The target is a nuclear transport factor 2 family protein from Burkholderia.

Target sequence: MNPSTPNAALHPWRDPHVPTRIDAQAWVDGLEAAWRARDVDAVAALFAPDAVYYQGPFGEPHRGPDAIRKHWIAVLDKQVDPHIWFDRAVQDSDRGVVEWWCILHDPETRVPRTGSGVLTMRFAADGRCTHFHEYWHRLVDTALPCPENWHA

Starting minibinder sequence: SDSDSVRFLYVQIIPNEDGIHLVFVYRDDNDDLVYIRITLKDPDEDSKKILELAEKLRESDDPEERKRLLEEIEDIAEKSDVKYVRKRFKRR

Co-folded model of the target and the binder:
Amino acid sequence: MNPSTPNAALHPWRDPHVPTRIDAQAWVDGLEAAWRARDVDAVAALFAPDAVYYQGPFGEPHRGPDAIRKHWIAVLDKQVDPHIWFDRAVQDSDRGVVEWWCILHDPETRVPRTGSGVLTMRFAADGRCTHFHEYWHRLVDTALPCPENWHA
Amino acid sequence: SDSDSVRFLYVQIIPNEDGIHLVFVYRDDNDDLVYIRITLKDPDEDSKKILELAEKLRESDDPEERKRLLEEIEDIAEKSDVKYVRKRFKRR
């Protein structure tokens, strides 16, 4: 079966016409769950067909769910034993912001690294993300726990 | 909006070459993250019912209705031959 072609018997339900609600907190919960489950298809589904995804401000973005999926395959191939902390998302209309912290380990050497930063999102009316920006700092060779008062 | 039922329920319907994948995510009373994935490959009666319930769940604003719909979806998935995965991730 062609992945882009709906099955005739399943056409109405295979069409992504999904009733919509913008909910930044639910979106972030979905991202955390997909990350922890290593579910790259669920990651990709969080994004609109025309989405742009910036892993950093100075590189070329990933465009669309297929490119985002491939990016996350590569990301997850470089980490094991993730420890992930998201703060509560802040939402204003169709925009969301969330702080996060993680400790990741190299798959072969188990050497840790720590990441922390901010994700910004803009949402389409159907609740999928159209513009995604990662802003983060990295601490190599170190497993630094999220500070106890970081969420205060 | 907070009750003894599901909080922050997120629902995805993901069609691809392997079928239709449903993803449900919520936080339980302990603030643990619950992840449920159901894969629907064939348009049999169980799969059609699961999708119908999932669409109702996503559109519902009633926490008790969402809890009931998810329980019904999981009950059908457990008794059918659909692929059904449930994981729980501790807050910390």

Every structure here is predicted, and every verdict on binding is computed from those structures rather than measured.

Is E17→N + L40→M + R92→Y likely to make the binder stickier toward the target? In the starting design, our first baseline, binder L40 rests against target W13 and binder R92 against target W85, while E17 sits in a loop without a steady partner. No, it is predicted to be far less sticky. The variant cannot be placed reliably on the target, so there are no new contacts to show which swap is responsible.

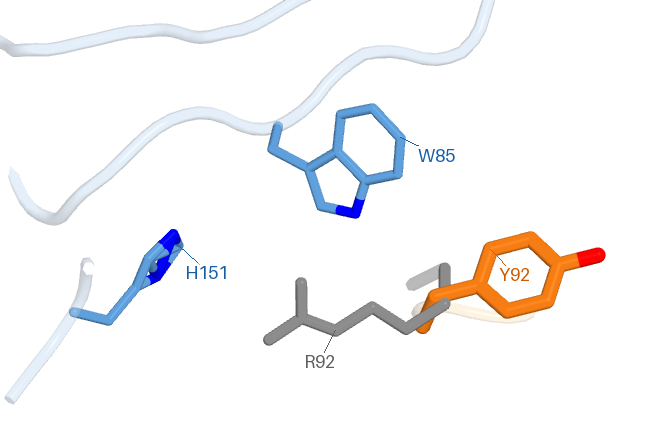
R92→Y is overlaid on the earlier pose near target W85 and H151, with the old side chain gray, the new one orange and target residues blue. Each close-up shows one of several predicted models, with close polar atoms joined by dashes; a bond that most other predictions lack is treated as absent in the text.

Does E59→V hurt or help predicted binding? This glutamate, in the binder's second helix, lies against target P19. Neither: the prediction is about the same, and the baseline stays. The valine finds no lasting partner, binder R58 loses its backbone hydrogen bond to target R21, and binder L33 gains contact with target D29. The P19 contact seems to count for little.

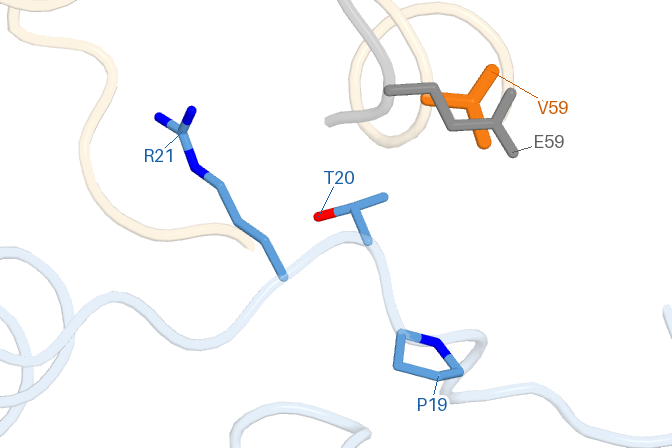
E59→V is shown with target P19, T20 and R21.

Does R27→Y + R37→Y + R58→K weaken or strengthen the modelled association? On the binder's strands, R27 forms salt bridges with target D29 and E32, and R37 with target D39 and D41. Binder R58 touches target V18 and makes a backbone hydrogen bond to R21. It greatly weakens the modelled association, leaving no trustworthy pose. Removing two positive charges from an acidic surface is a plausible cause, though the swaps cannot be judged separately.

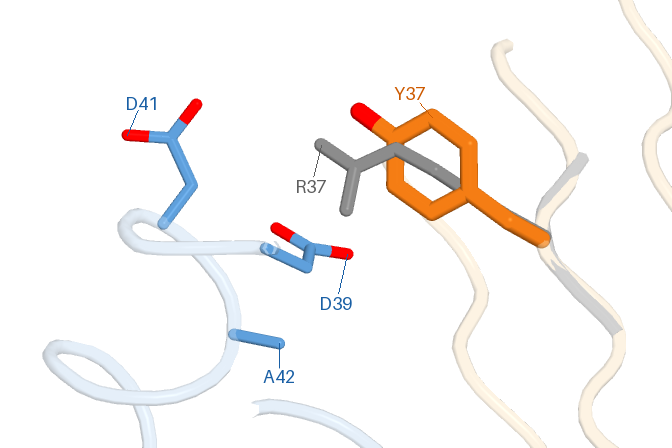
R37→Y is overlaid on the earlier pose near target D39, D41 and A42.

Is the R37→K variant predicted to bind more tightly than the baseline? It changes only the third-strand arginine that pairs with target D39 and D41. Yes, much more tightly in the prediction, and it becomes the baseline. The lysine pairs with D39 alone. Binder L33 gains contact with target D29, while binder Y35 stops pressing against D39 but keeps its hydrogen bond. Lysine's smaller charged tip may fit better here, although the contacts do not explain so large a gain.

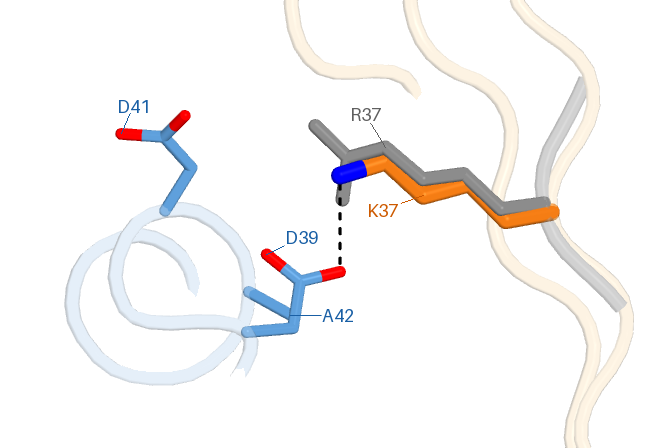
R37→K is shown with target D39, D41 and A42.

Is K37→N, which replaces the lysine paired with target D39, likely to make the binder stickier? No, it is predicted to be much less sticky, with no dependable pose, so the lysine stays. Asparagine is shorter and uncharged, which suggests that this position needs a positive charge with enough reach to meet D39.

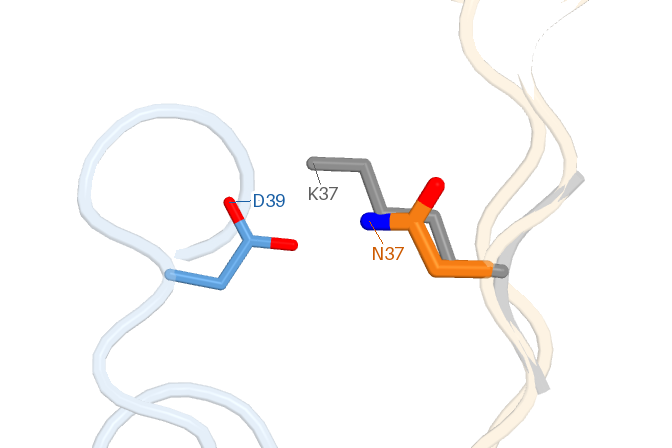
K37→N is overlaid on the earlier pose near target D39.

Would you expect S3→E + F8→R + E78→K to hurt or help binding? In the baseline, F8 on the binder's first helix only grazes target D23 and A26, and the helical residues S3 and E78 have no steady target contact. It helps predicted binding, and all three swaps are carried forward. R8 forms a salt bridge with target D23 and leans on Q25, while E3 and K78 stay unengaged. The new charge pair is an appealing explanation, but this variant does not isolate it.

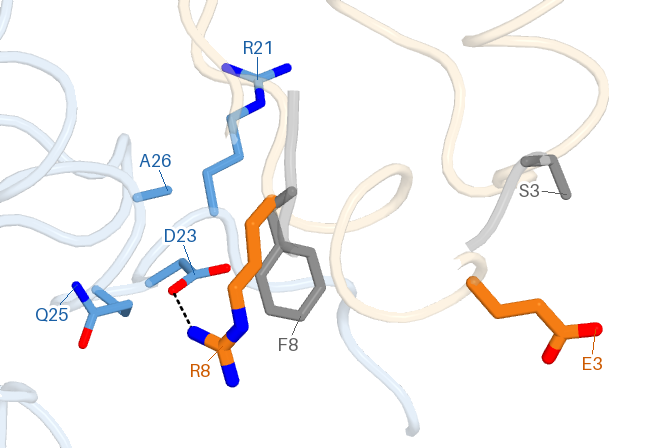
F8→R and S3→E are shown with target R21, D23, Q25 and A26.

Does Y35→K weaken or strengthen the computed association? The tyrosine, on the binder's third strand, covers target A33 and A37 and hydrogen-bonds to D39. It does neither in the prediction, and the baseline keeps tyrosine. Lysine lies across both alanines and D39, forming a salt bridge with the aspartate. Its hydrocarbon stem and charged tip probably stand in for the ring and hydroxyl.

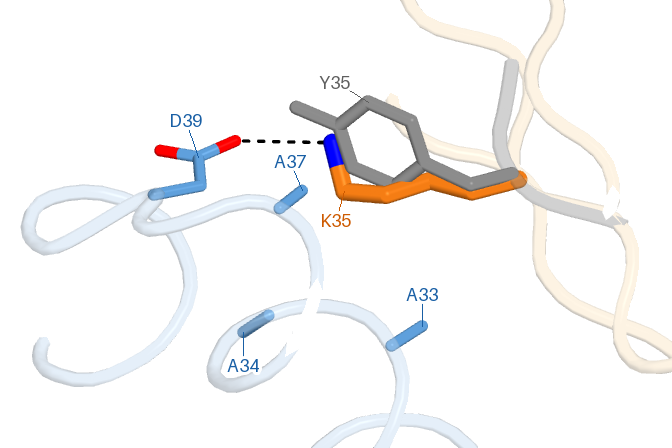
Y35→K is shown with target A33, A34, A37 and D39.

Is R8→L + I14→M + Y35→V expected to bind more tightly than the baseline? Binder R8 meets target D23 and Q25, I14 on the first strand touches target A45, and Y35 meets target A33, A37 and D39. No, predicted binding is far looser, and no clear pose emerges. Leucine cannot make the salt bridge, nor valine the hydrogen bond, and methionine is more flexible than isoleucine. Any of these could contribute.

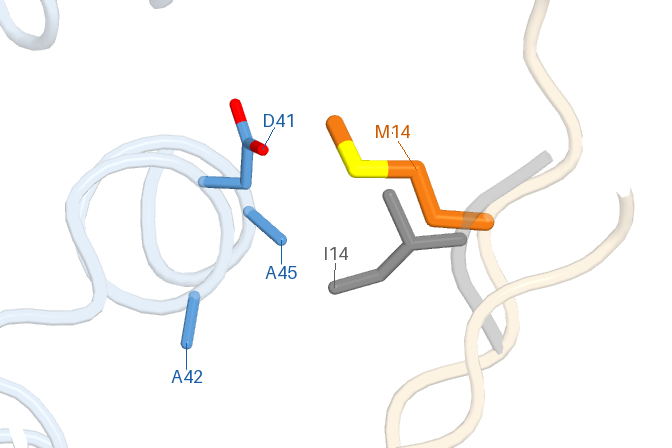
I14→M is overlaid on the earlier pose near target D41, A42 and A45.

Is the charge reversal E59→R likely to make the binder stickier? In the current baseline, this second-helix glutamate has no consistent partner on the target. No, predicted stickiness is essentially unchanged, and the swap is dropped. Arginine reaches target V18 without evident benefit. Since valine is also tolerated, this position appears to be peripheral.

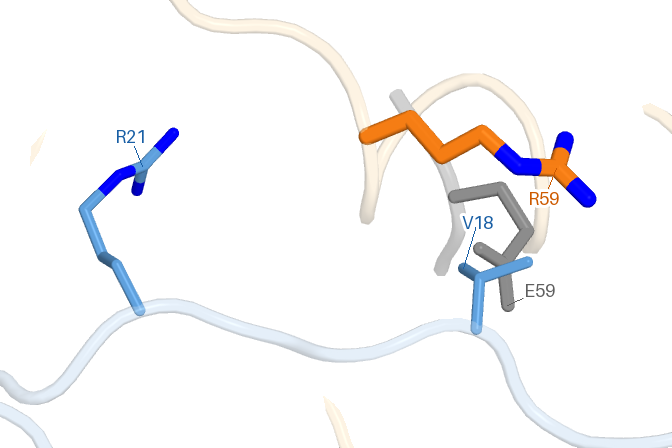
E59→R is shown with target V18 and R21.

Does Y10→G hurt or help modelled binding? The tyrosine projects from the binder's first strand onto target A26, W27, G30 and L46. Neither: the prediction hardly moves, and the baseline stands. Glycine has no side chain and keeps no steady target contact, so the contacts alone do not explain the result. Perhaps the cost of accommodating the bulky ring cancels what its packing earns.

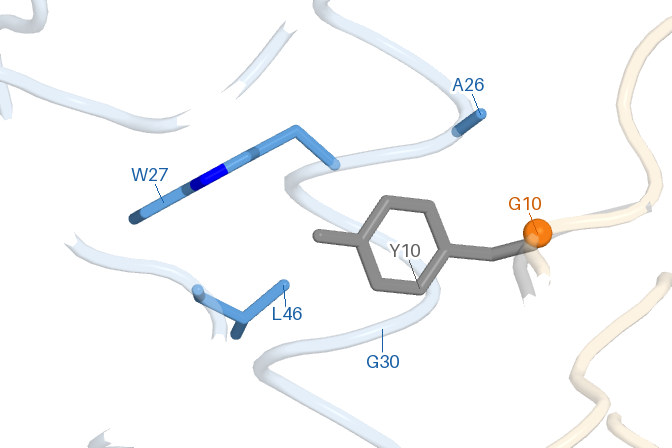
Y10→G is shown with target A26, W27, G30 and L46.

Is R27→K predicted to weaken or strengthen the association? This arginine, on the binder's second strand, pairs with both D29 and E32 of the target. It is predicted to do neither, so arginine stays. The binder shifts its pose, and lysine lies against D29, keeping that salt bridge but not the one to E32. A positive charge near D29 may be sufficient.

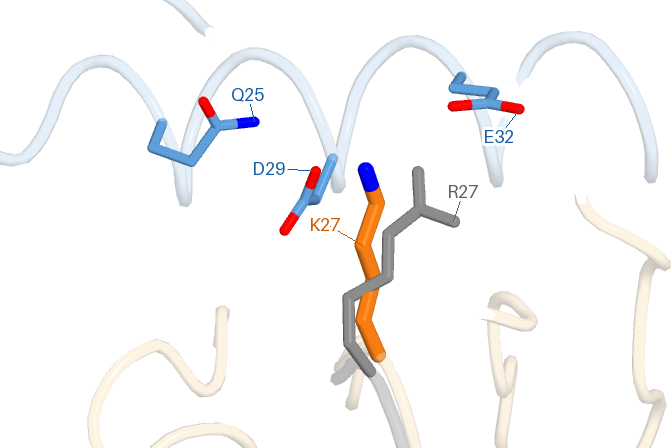
R27→K is shown with target Q25, D29 and E32.

Does V6→R + R8→P + V25→T bind more tightly than the baseline in the prediction? In the binder's first helix, V6 has no regular target partner, while R8 pairs with target D23 and touches Q25. Binder V25, on the second strand, sits over target D29, G30 and A33. No, it is predicted to bind about as tightly, and is not kept. R6 stays unengaged, P8 touches target Q25 and A26, and T25 preserves valine's contacts, probably because the two have similar shapes. The D23 salt bridge thus looks dispensable, at least in this combination.

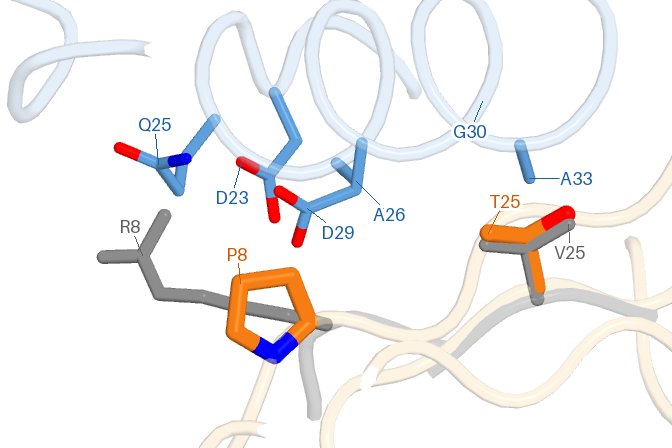
V25→T and R8→P are shown with target D23, Q25, A26, D29, G30 and A33.

Is R8→F + L33→M + D61→A likely to make the binder stickier? Binder R8 meets target D23 and Q25, L33 on the third strand lies along target D29, E32 and A33, and the loop residue D61 has no steady partner. No, it is predicted to be far less sticky. F8 and A61 make no lasting contact, and M33 retains only E32 and A33. Binder Y10 also loses target W27, and binder V25 loses target D29 and G30. Looser packing along the target helix may explain the drop, but no single swap can be blamed.

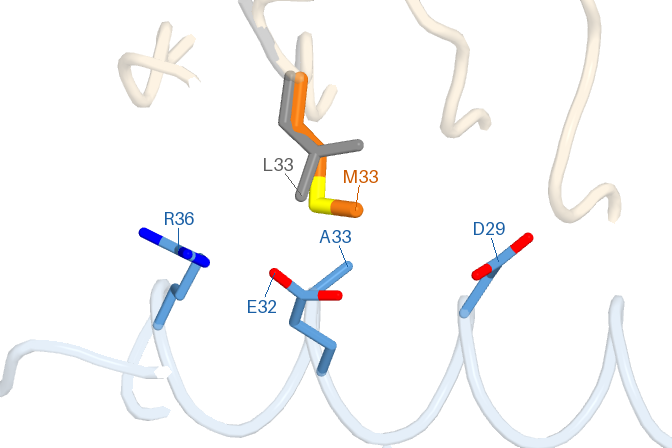
L33→M is shown with target D29, E32, A33 and R36, with the old binder overlaid on the new pose.

Does R8→I + I14→K + F89→I hurt or help predicted binding? Binder R8 engages target D23 and Q25, I14 touches target A45, and F89 on the fourth strand covers target R36 and A37. It hurts predicted binding badly. In a shifted pose, I8 has no stable partner, I89 keeps only R36, and K14 sits near the positive target R69. Binder Y10 loses target A26, and binder Q12 loses its hydrogen bond to the backbone of target A42. Charge repulsion and reduced packing could both play a part.

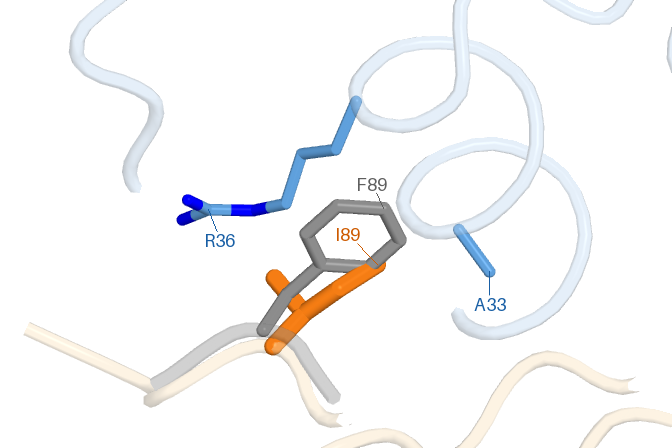
F89→I is shown with target A33 and R36, with the old binder overlaid on the new pose.

Does Y10→L weaken or strengthen the modelled association? This is again the first-strand tyrosine that touches target A26, W27, G30 and L46. It strengthens the modelled association and becomes the baseline. Leucine touches only A26 and L46. A medium-sized nonpolar side chain may supply the packing that glycine lacks while fitting more easily than tyrosine, which would account for all three results here.

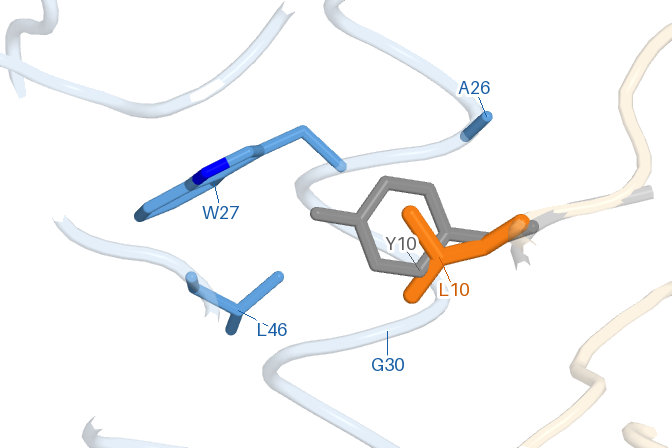
Y10→L is shown with target A26, W27, G30 and L46.

Is K87→E expected to bind more tightly than the baseline? The lysine, on the binder's fourth strand, just brushes target A37. No, it is predicted to bind about as tightly, and lysine stays. Glutamate makes no persistent contact, so the position is probably too far out for its charge to matter.

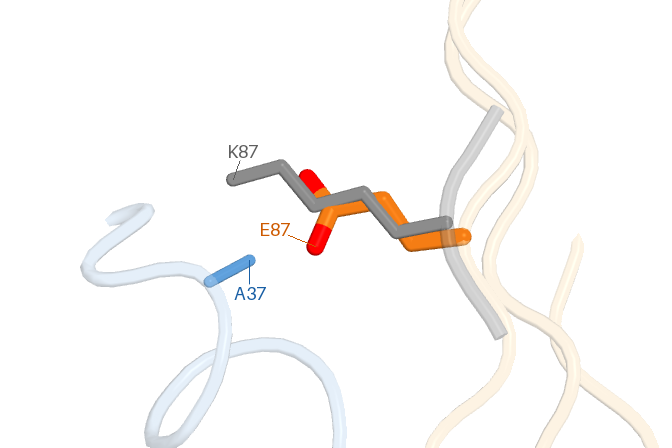
K87→E is shown with target A37.

The best design overall carries S3→E + F8→R + Y10→L + R37→K + E78→K. It is predicted to bind far better than the starting design, and its interface is modelled with confidence.

Final sequence: SDEDSVRRLLVQIIPNEDGIHLVFVYRDDNDDLVYIKITLKDPDEDSKKILELAEKLRESDDPEERKRLLEEIEDIAKKSDVKYVRKRFKRR

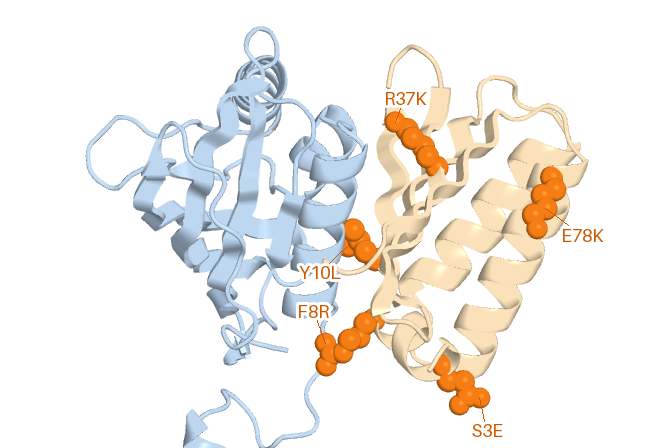
The whole final complex is shown with the target pale blue, the binder pale orange and the side chains that differ from the start as orange spheres.

The predictions favor a binder that lays its strands across the target's helices, covering small nonpolar residues and meeting the nearby acids with positive charges. The clearest preferences are lysine at binder position 37, facing target D39, and leucine at position 10, against target A26 and L46. Position 27 accepts arginine or lysine opposite target D29. Position 35 accepts tyrosine or lysine, each of which covers target A33 and A37 and offers D39 a polar tip. Arginine at position 8 suits target D23, though that pairing does not appear essential.

Around these, the favored design keeps a compact side chain at binder position 25 over target G30, nonpolar packing from binder I14, L33 and F89, and a hydrogen bond from binder Q12 to the backbone of target A42. At the edges, binder R58 and E59 meet target R21, and binder K90 and R92 together reach target R36, H83 and W85. Of these, only E59 is swapped alone, and it is tolerant, as is binder K87.

The predictions argue most directly against a short, neutral residue at position 37. Less certainly, because the evidence comes from combined swaps, they discourage stripping the positive charges that face the target's acids, placing a positive charge near target R69, and thinning the packing along the target helix from A26 to A37.